The target is the DUF2479 domain-containing protein from Weissella cibaria.

Target sequence: MKYDVISSFSLNGKTEVTLDVAVTDMPTYTAAIDADGNLFKVLRFTFPKTSGIPNASLVLEGIYKGNRIELLN

Starting binder: MSVEDQIRDFFLDDFGVEAEVIKLSEYRFKVKFEPGKIEYPGGYLAYEAFAKIEGDNIWVRIYKKNKKGIEWEQNYIWPAEPEN

Predicted complex (target, then binder):
């Protein structure tokens, strides 16, 4: 499944990506592919505390940059 | 590896910080690390963390408190590895 990336930041060799999908609408994924075909492992699901339903975020192994990502089971 | 080891590894792997994990109960843990060592974009500094086991997952809550309560928090969830 492909998603638009709203924002991302990298820390200590990992990248947190926030996707244009509600956290309640996203299934579990194990891997990600960027626009260039580079493979990233999905390490964790992450989200902030909010009063509403946040967008889904993931922690990826490695440095991801881009605005669109494909997620795989 | 133990759940405590997995929590310590998370802090080392994702943030490069050493953490002390204190078991509060079978499924709940307090996590201590050097205050302000973890920084998020926008200058948000983390001071404390709490962890729990929920189903097959480890759930870590990293946060900062002020006089009025939780100022901000970030949640991380991932599958626990089996303990040997």
């Amino acid at each position: 499944m492909k998603y638009d990336v709203i924002s991302s930041f990298s820390l200590n060799g990992k990248t947190e990506v926030t996707l244009d999908v509600a956290v309640t609408d996203m299934p579990t994924y194990t891997a990600a592919i960027d626009a260039d075909g580079n493979l990233f492992k999905v390490l964790r699901f992450t989200f902030p505390k909010t009063s509403g339903i946040p967008n889904a975020s993931l922690v990826l192994e490695g440095i991801y940059k881009g605005n669109r990502i494909e997620l795989l089971n | 590896m133990s759940v405590e080891d997995q929590i310590r590894d998370f802090f080392l792997d994702d943030f490069g910080v050493e953490a002390e994990v204190i078991k509060l109960s079978e499924y709940r843990f307090k996590v201590k690390f050097e205050p302000g060592k973890i920084e998020y974009p926008g200058g948000y500094l983390a001071y404390e963390a709490f962890a729990k086991i929920e189903g097959d997952n480890i759930w870590v809550r990293i946060y900062k408190k002020n006089k009025k309560g939780i100022e901000w928090e970030q949640n991380y969830i991932w599958p626990a590895e089996p303990e040997n």

Every structure and binding outcome here is computed, with no affinity measurement behind it.

## Variant 1: Q74R

Q: Binder Gln74, on strand 6, hydrogen-bonds to target Glu16 and Thr46 and lies against Phe47. Does Q74R cost us any binding relative to the parent, our best design so far?

A: No, predicted binding holds. Arg74 keeps the Thr46 and Phe47 contacts, forms a salt bridge with Glu16 and reaches target Pro48. One long polar side chain seems to stand in for another. The parent stays.

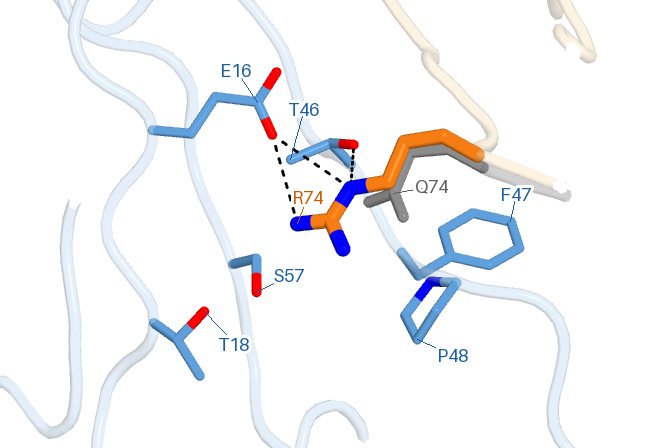
Q74R, with the old side chain gray, the new one orange, and target residues including Glu16, Thr46 and Phe47 blue. Dashes in these pictures mark polar contacts in a single prediction; the discussion ignores those that don't recur across predictions.

## Variant 2: S25G/Q74W/W78F

Q: Besides Gln74, we change binder Ser25, on strand 1 with no steady target contact, and Trp78, on strand 6 against target Arg44. How would you characterise S25G/Q74W/W78F?

A: Predicted binding is greatly impaired. No reliable bound structure emerges, and we cannot assign the loss to any one mutation.

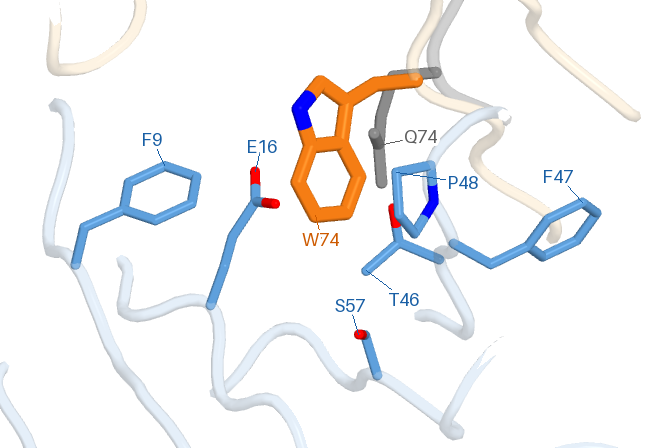
Q74W beside target Glu16, Thr46 and Phe47.

## Variant 3: L12H

Q: Binder Leu12, in helix 1, makes a backbone hydrogen bond to target Asn12. Does L12H weaken or strengthen the grip?

A: Neither, the modelled grip is essentially unchanged. His12 keeps the bond, presumably because a backbone contact asks little of the side chain. We keep leucine.

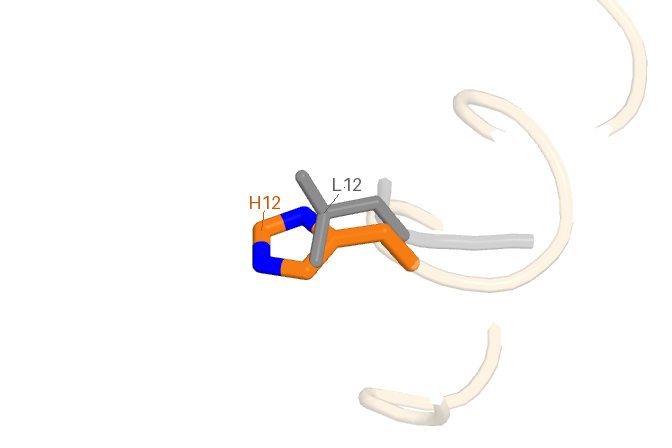
L12H, with no target residue near enough to draw.

## Variant 4: Y63K

Q: Binder Tyr63, on strand 5, has no steady target contact. Does Y63K weaken binding?

A: No, it strengthens predicted binding and joins the parent. Lys63 makes no steady contact either, but binder Trp72 now rests on target Pro48 and Thr50, while binder Tyr76 leaves target Arg44. The benefit appears indirect.

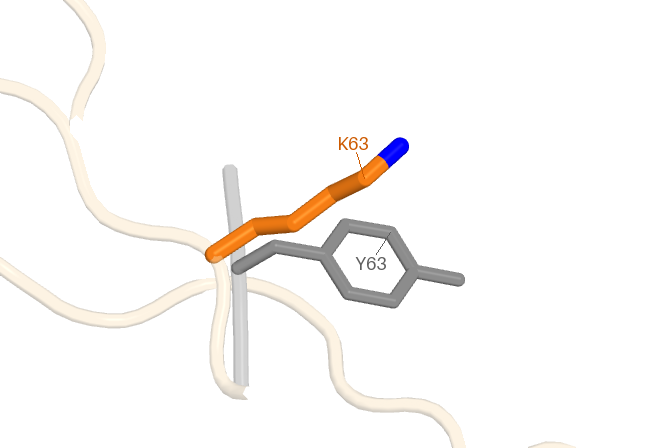
Y63K, with no target residue near enough to draw.

## Variant 5: F10Y

Q: Binder Phe10, in helix 1, lies against target Arg44. Does F10Y reduce binding?

A: Yes, predicted binding falls sharply, and the binder can no longer be placed with confidence. Tyrosine adds only a hydroxyl, so this site may lack room or a hydrogen-bond partner for it.

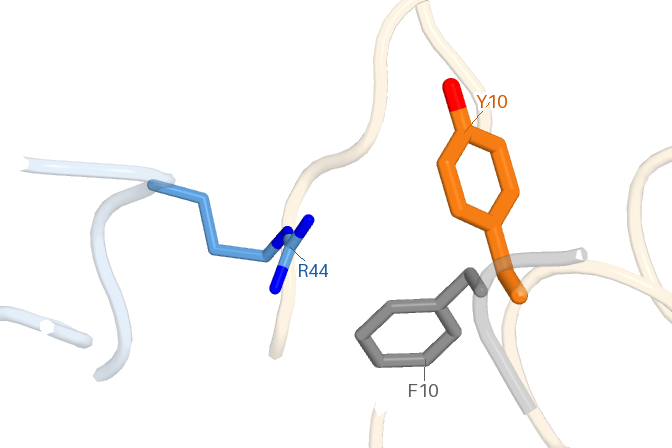
F10Y beside target Arg44.

## Variant 6: W78Y

Q: Binder Trp78 also leans on target Arg44. How should W78Y rank against the parent?

A: Far below it in predicted binding. Tyr78 still meets Arg44, but binder Trp72 loses target Pro48 and Thr50. Perhaps the broader tryptophan ring helps seat the whole strand.

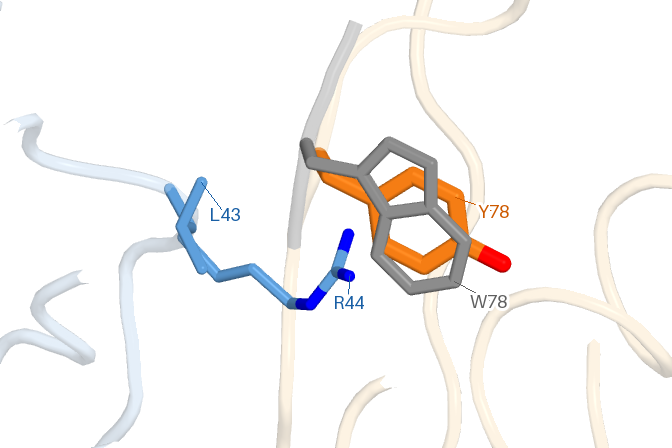
W78Y beside target Leu43 and Arg44.

## Variant 7: F29Y

Q: Binder Phe29, on strand 2, makes no lasting target contact. Does F29Y cost us anything?

A: No, computed binding holds. Tyr29 also stays out of the interface, which probably explains the tolerance. We keep phenylalanine.

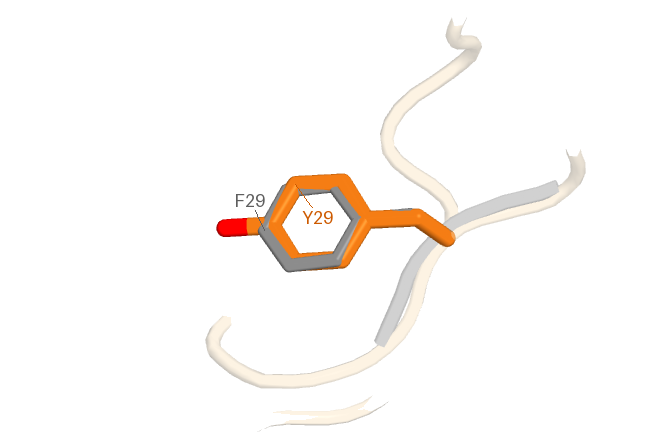
F29Y, with no target residue near enough to draw.

## Variant 8: W78V

Q: We return to binder Trp78, against target Arg44. How would you characterise W78V?

A: Predicted binding is severely impaired. Val78 only grazes Arg44, and binder Asp14 stops packing there, though binder Tyr76 moves in. Valine is probably too short to cover the arginine as an indole ring can.

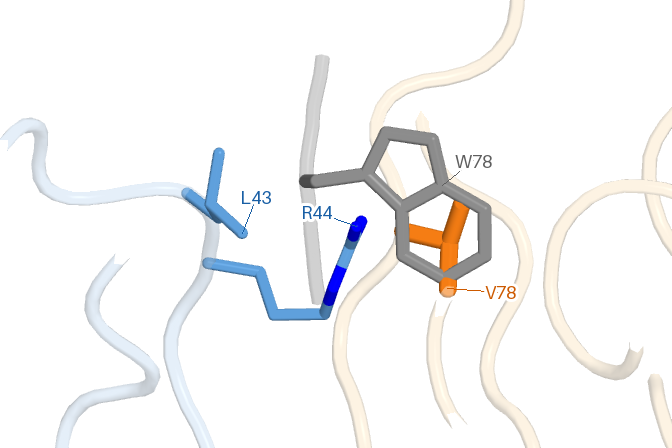
W78V beside target Leu43 and Arg44.

## Variant 9: P41G/Q74Y/N75V

Q: Binder Pro41, in a loop, touches target Phe9. On strand 6, binder Gln74 and Asn75 engage target Thr46 and Phe47. Does P41G/Q74Y/N75V loosen or tighten the grip?

A: It loosens the predicted grip. Val75 keeps its backbone bonds and reaches target Lys49, while Tyr74 meets target Pro48 but lacks the Thr46 bond. Neither Gly41 nor binder Tyr40 now covers Phe9. These losses may matter, but no mutation is isolated.

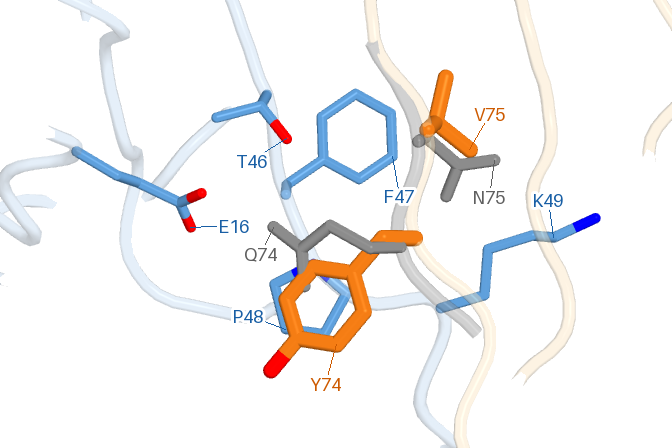
Q74Y/N75V beside target Thr46, Phe47, Pro48 and Lys49.

## Variant 10: D14Q/Y40R/I77V

Q: Binder Asp14, in helix 1, forms a salt bridge with target Arg44. Binder Tyr40, on strand 3, touches target Phe9, and binder Ile77, on strand 6, contacts target Phe45 and Phe47. Does D14Q/Y40R/I77V weaken binding?

A: Yes, greatly, by prediction. Val77 keeps its contacts, Gln14 trades the salt bridge for hydrogen bonds, and Arg40 leaves Phe9 to pair with target Glu16. Binder Phe15 also loses target Leu11. The new polar contacts apparently cannot repay these losses, though we cannot blame one mutation.

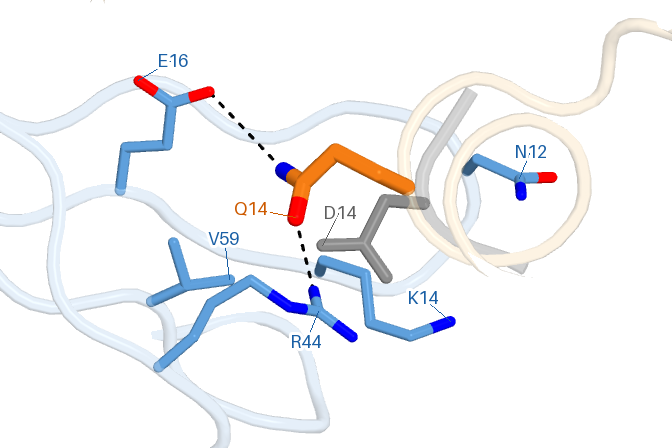
D14Q beside target Glu16, Arg44 and Val59.

## Variant 11: L12Y/W59Y/W78Q

Q: Binder Leu12 bonds to target Asn12, binder Trp59 on strand 5 touches target Phe47, and binder Trp78 covers target Arg44. Does L12Y/W59Y/W78Q reduce binding?

A: Yes, computed binding drops steeply. Tyr12 keeps the backbone bond, Tyr59 loses Phe47, and Gln78 hydrogen-bonds to Arg44 instead of covering it. The single mutations at 78 make W78Q a likely contributor.

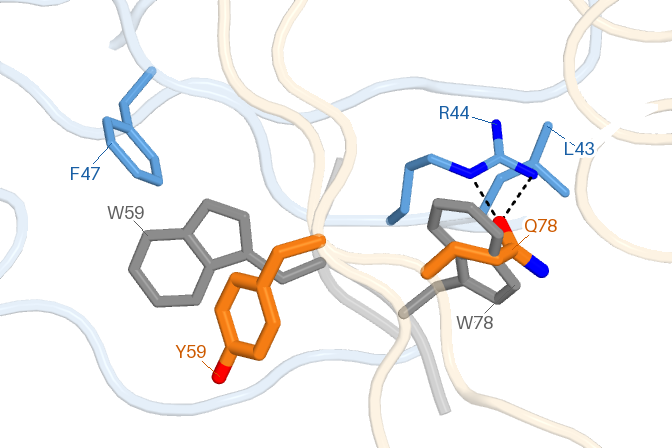
W59Y/W78Q with target Leu43, Arg44 and Phe47.

## Variant 12: D14T

Q: Binder Asp14 sits against target Arg44 and pairs with its charge. Where should D14T rank?

A: Far below the parent in predicted binding, with no trustworthy complex to inspect. Threonine is neutral and branched, so loss of the salt bridge is a plausible cause.

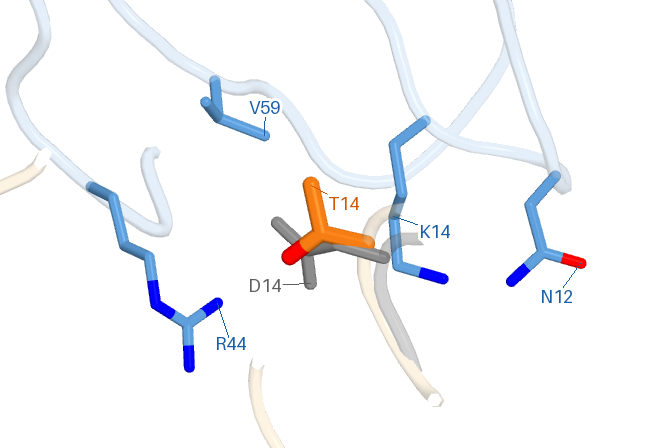
D14T beside target Asn12, Lys14 and Arg44.

## Variant 13: Q74I

Q: Binder Gln74 hydrogen-bonds to target Thr46 and touches Phe47. Does Q74I cost us anything?

A: Yes, much predicted binding is lost. Ile74 only brushes the target, and binder Asn75 loses its side-chain bond to the Phe47 backbone. Position 74 seems to need reach and polarity, and isoleucine offers neither.

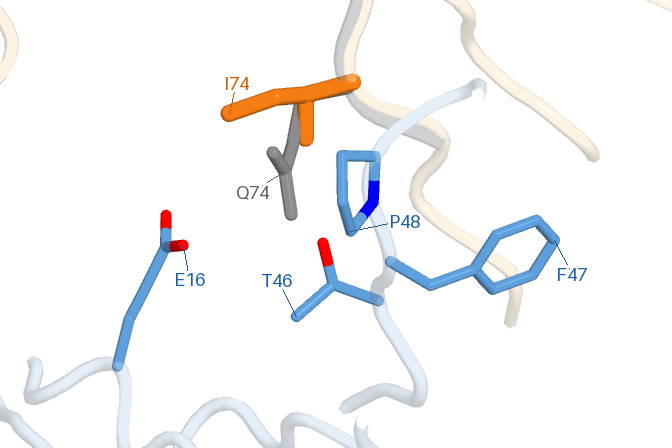
Q74I beside target Thr46, Phe47 and Pro48.

## Variant 14: N75Y

Q: Binder Asn75 makes backbone bonds to target Thr46 and Phe47, while its side chain touches Phe47 and bonds to that residue's backbone. How would you characterise N75Y?

A: Predicted binding improves, and this becomes the parent. Tyr75 gives up the side-chain bond, keeps the backbone bonds and lies against target Phe47 and Lys49, while binder Trp59 leaves Phe47. Valine has the same partners in variant 9, so the ring may cover them better, or the accompanying mutations there may mask a benefit.

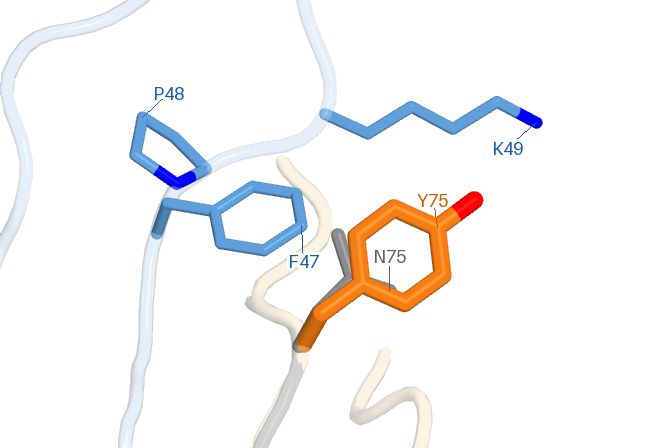
N75Y beside target Phe47, Pro48 and Lys49.

## Variant 15: F15Q/Y40Q/Q74N

Q: Binder Phe15, in helix 1, and Tyr40 rest on target Leu11 and Phe9, respectively. Binder Gln74 now bonds to target Thr46 and Phe47. Does F15Q/Y40Q/Q74N weaken or strengthen the grip?

A: It greatly weakens the modelled grip. Gln40 still touches Phe9, but Gln15 loses Leu11 and Asn74 scarcely reaches the target. Lost hydrophobic contact and a shorter side chain at 74 may both contribute.

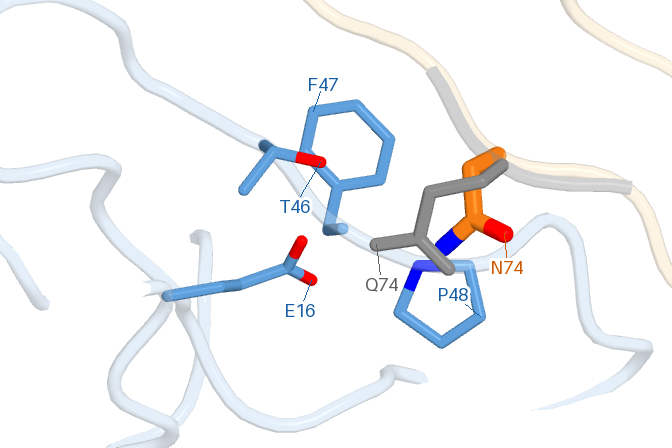
Q74N beside target Thr46, Phe47 and Pro48.

## Variant 16: Y27K/Q74R/I77W

Q: Binder Tyr27, in a loop, has no steady target contact. Binder Gln74 bonds to target Thr46 and Phe47, and binder Ile77 lies on target Phe45 and Phe47. Does Y27K/Q74R/I77W weaken binding?

A: No, predicted binding strengthens, and all three mutations are kept. Lys27 makes no steady contact. Arg74 forms a salt bridge with target Glu16 and hydrogen-bonds to Thr46 and Ser57. Trp77 retains the backbone pairing with Phe45 and covers target Thr28 and Phe45. Binder Trp59 regains Phe47, while binder Trp72 loses its packing. Since Q74R alone is neutral in the starting binder, I77W may contribute, but nothing isolates it.

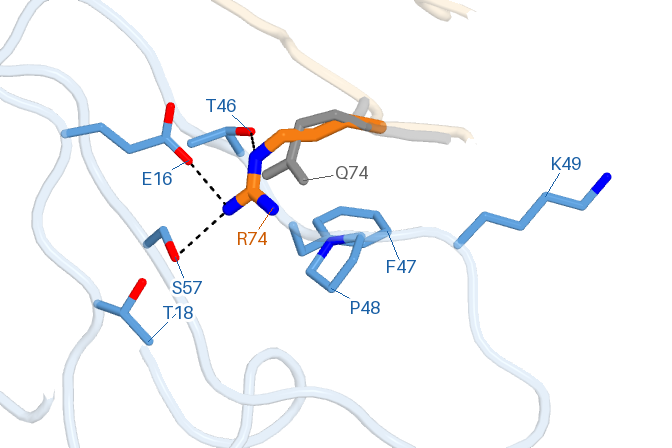
Q74R beside target Glu16, Thr46, Phe47 and Ser57.

## What the target wants

The best design carries Y27K/Y63K/Q74R/N75Y/I77W and ranks far above the start in predicted binding, with a confidently modelled interface.

Final binder: MSVEDQIRDFFLDDFGVEAEVIKLSEKRFKVKFEPGKIEYPGGYLAYEAFAKIEGDNIWVRIKKKNKKGIEWERYYWWPAEPEN

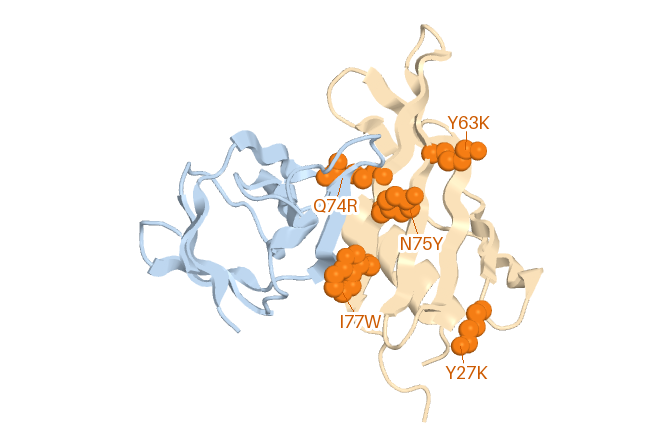
The final complex, with the target pale blue, the binder pale orange and side chains that differ from the start as orange spheres.

The predictions favor a binder whose strand 6 pairs its backbone with target Phe45, Phe47 and Lys49 through positions 77, 75 and 73. Along that strand they favor a long polar residue at 74, glutamine or arginine, to reach target Thr46, and tyrosine at 75. Tryptophan at 77 is supported only in combination, and lysine at 63 appears to help from outside the interface.

They also favor surrounding target Arg44 with binder Phe10, an acidic Asp14 and a broad Trp78, since every single mutation tried at these positions is very costly. Hydrophobic cover of target Leu11 and Phe9 by binder Phe15, Tyr40 and Pro41 looks worth keeping, though that evidence comes from combined mutations. The predictions argue against a hydroxyl on the ring at 10, a neutral residue at 14, short or hydrophobic side chains at 74, and smaller replacements for tryptophan at 78.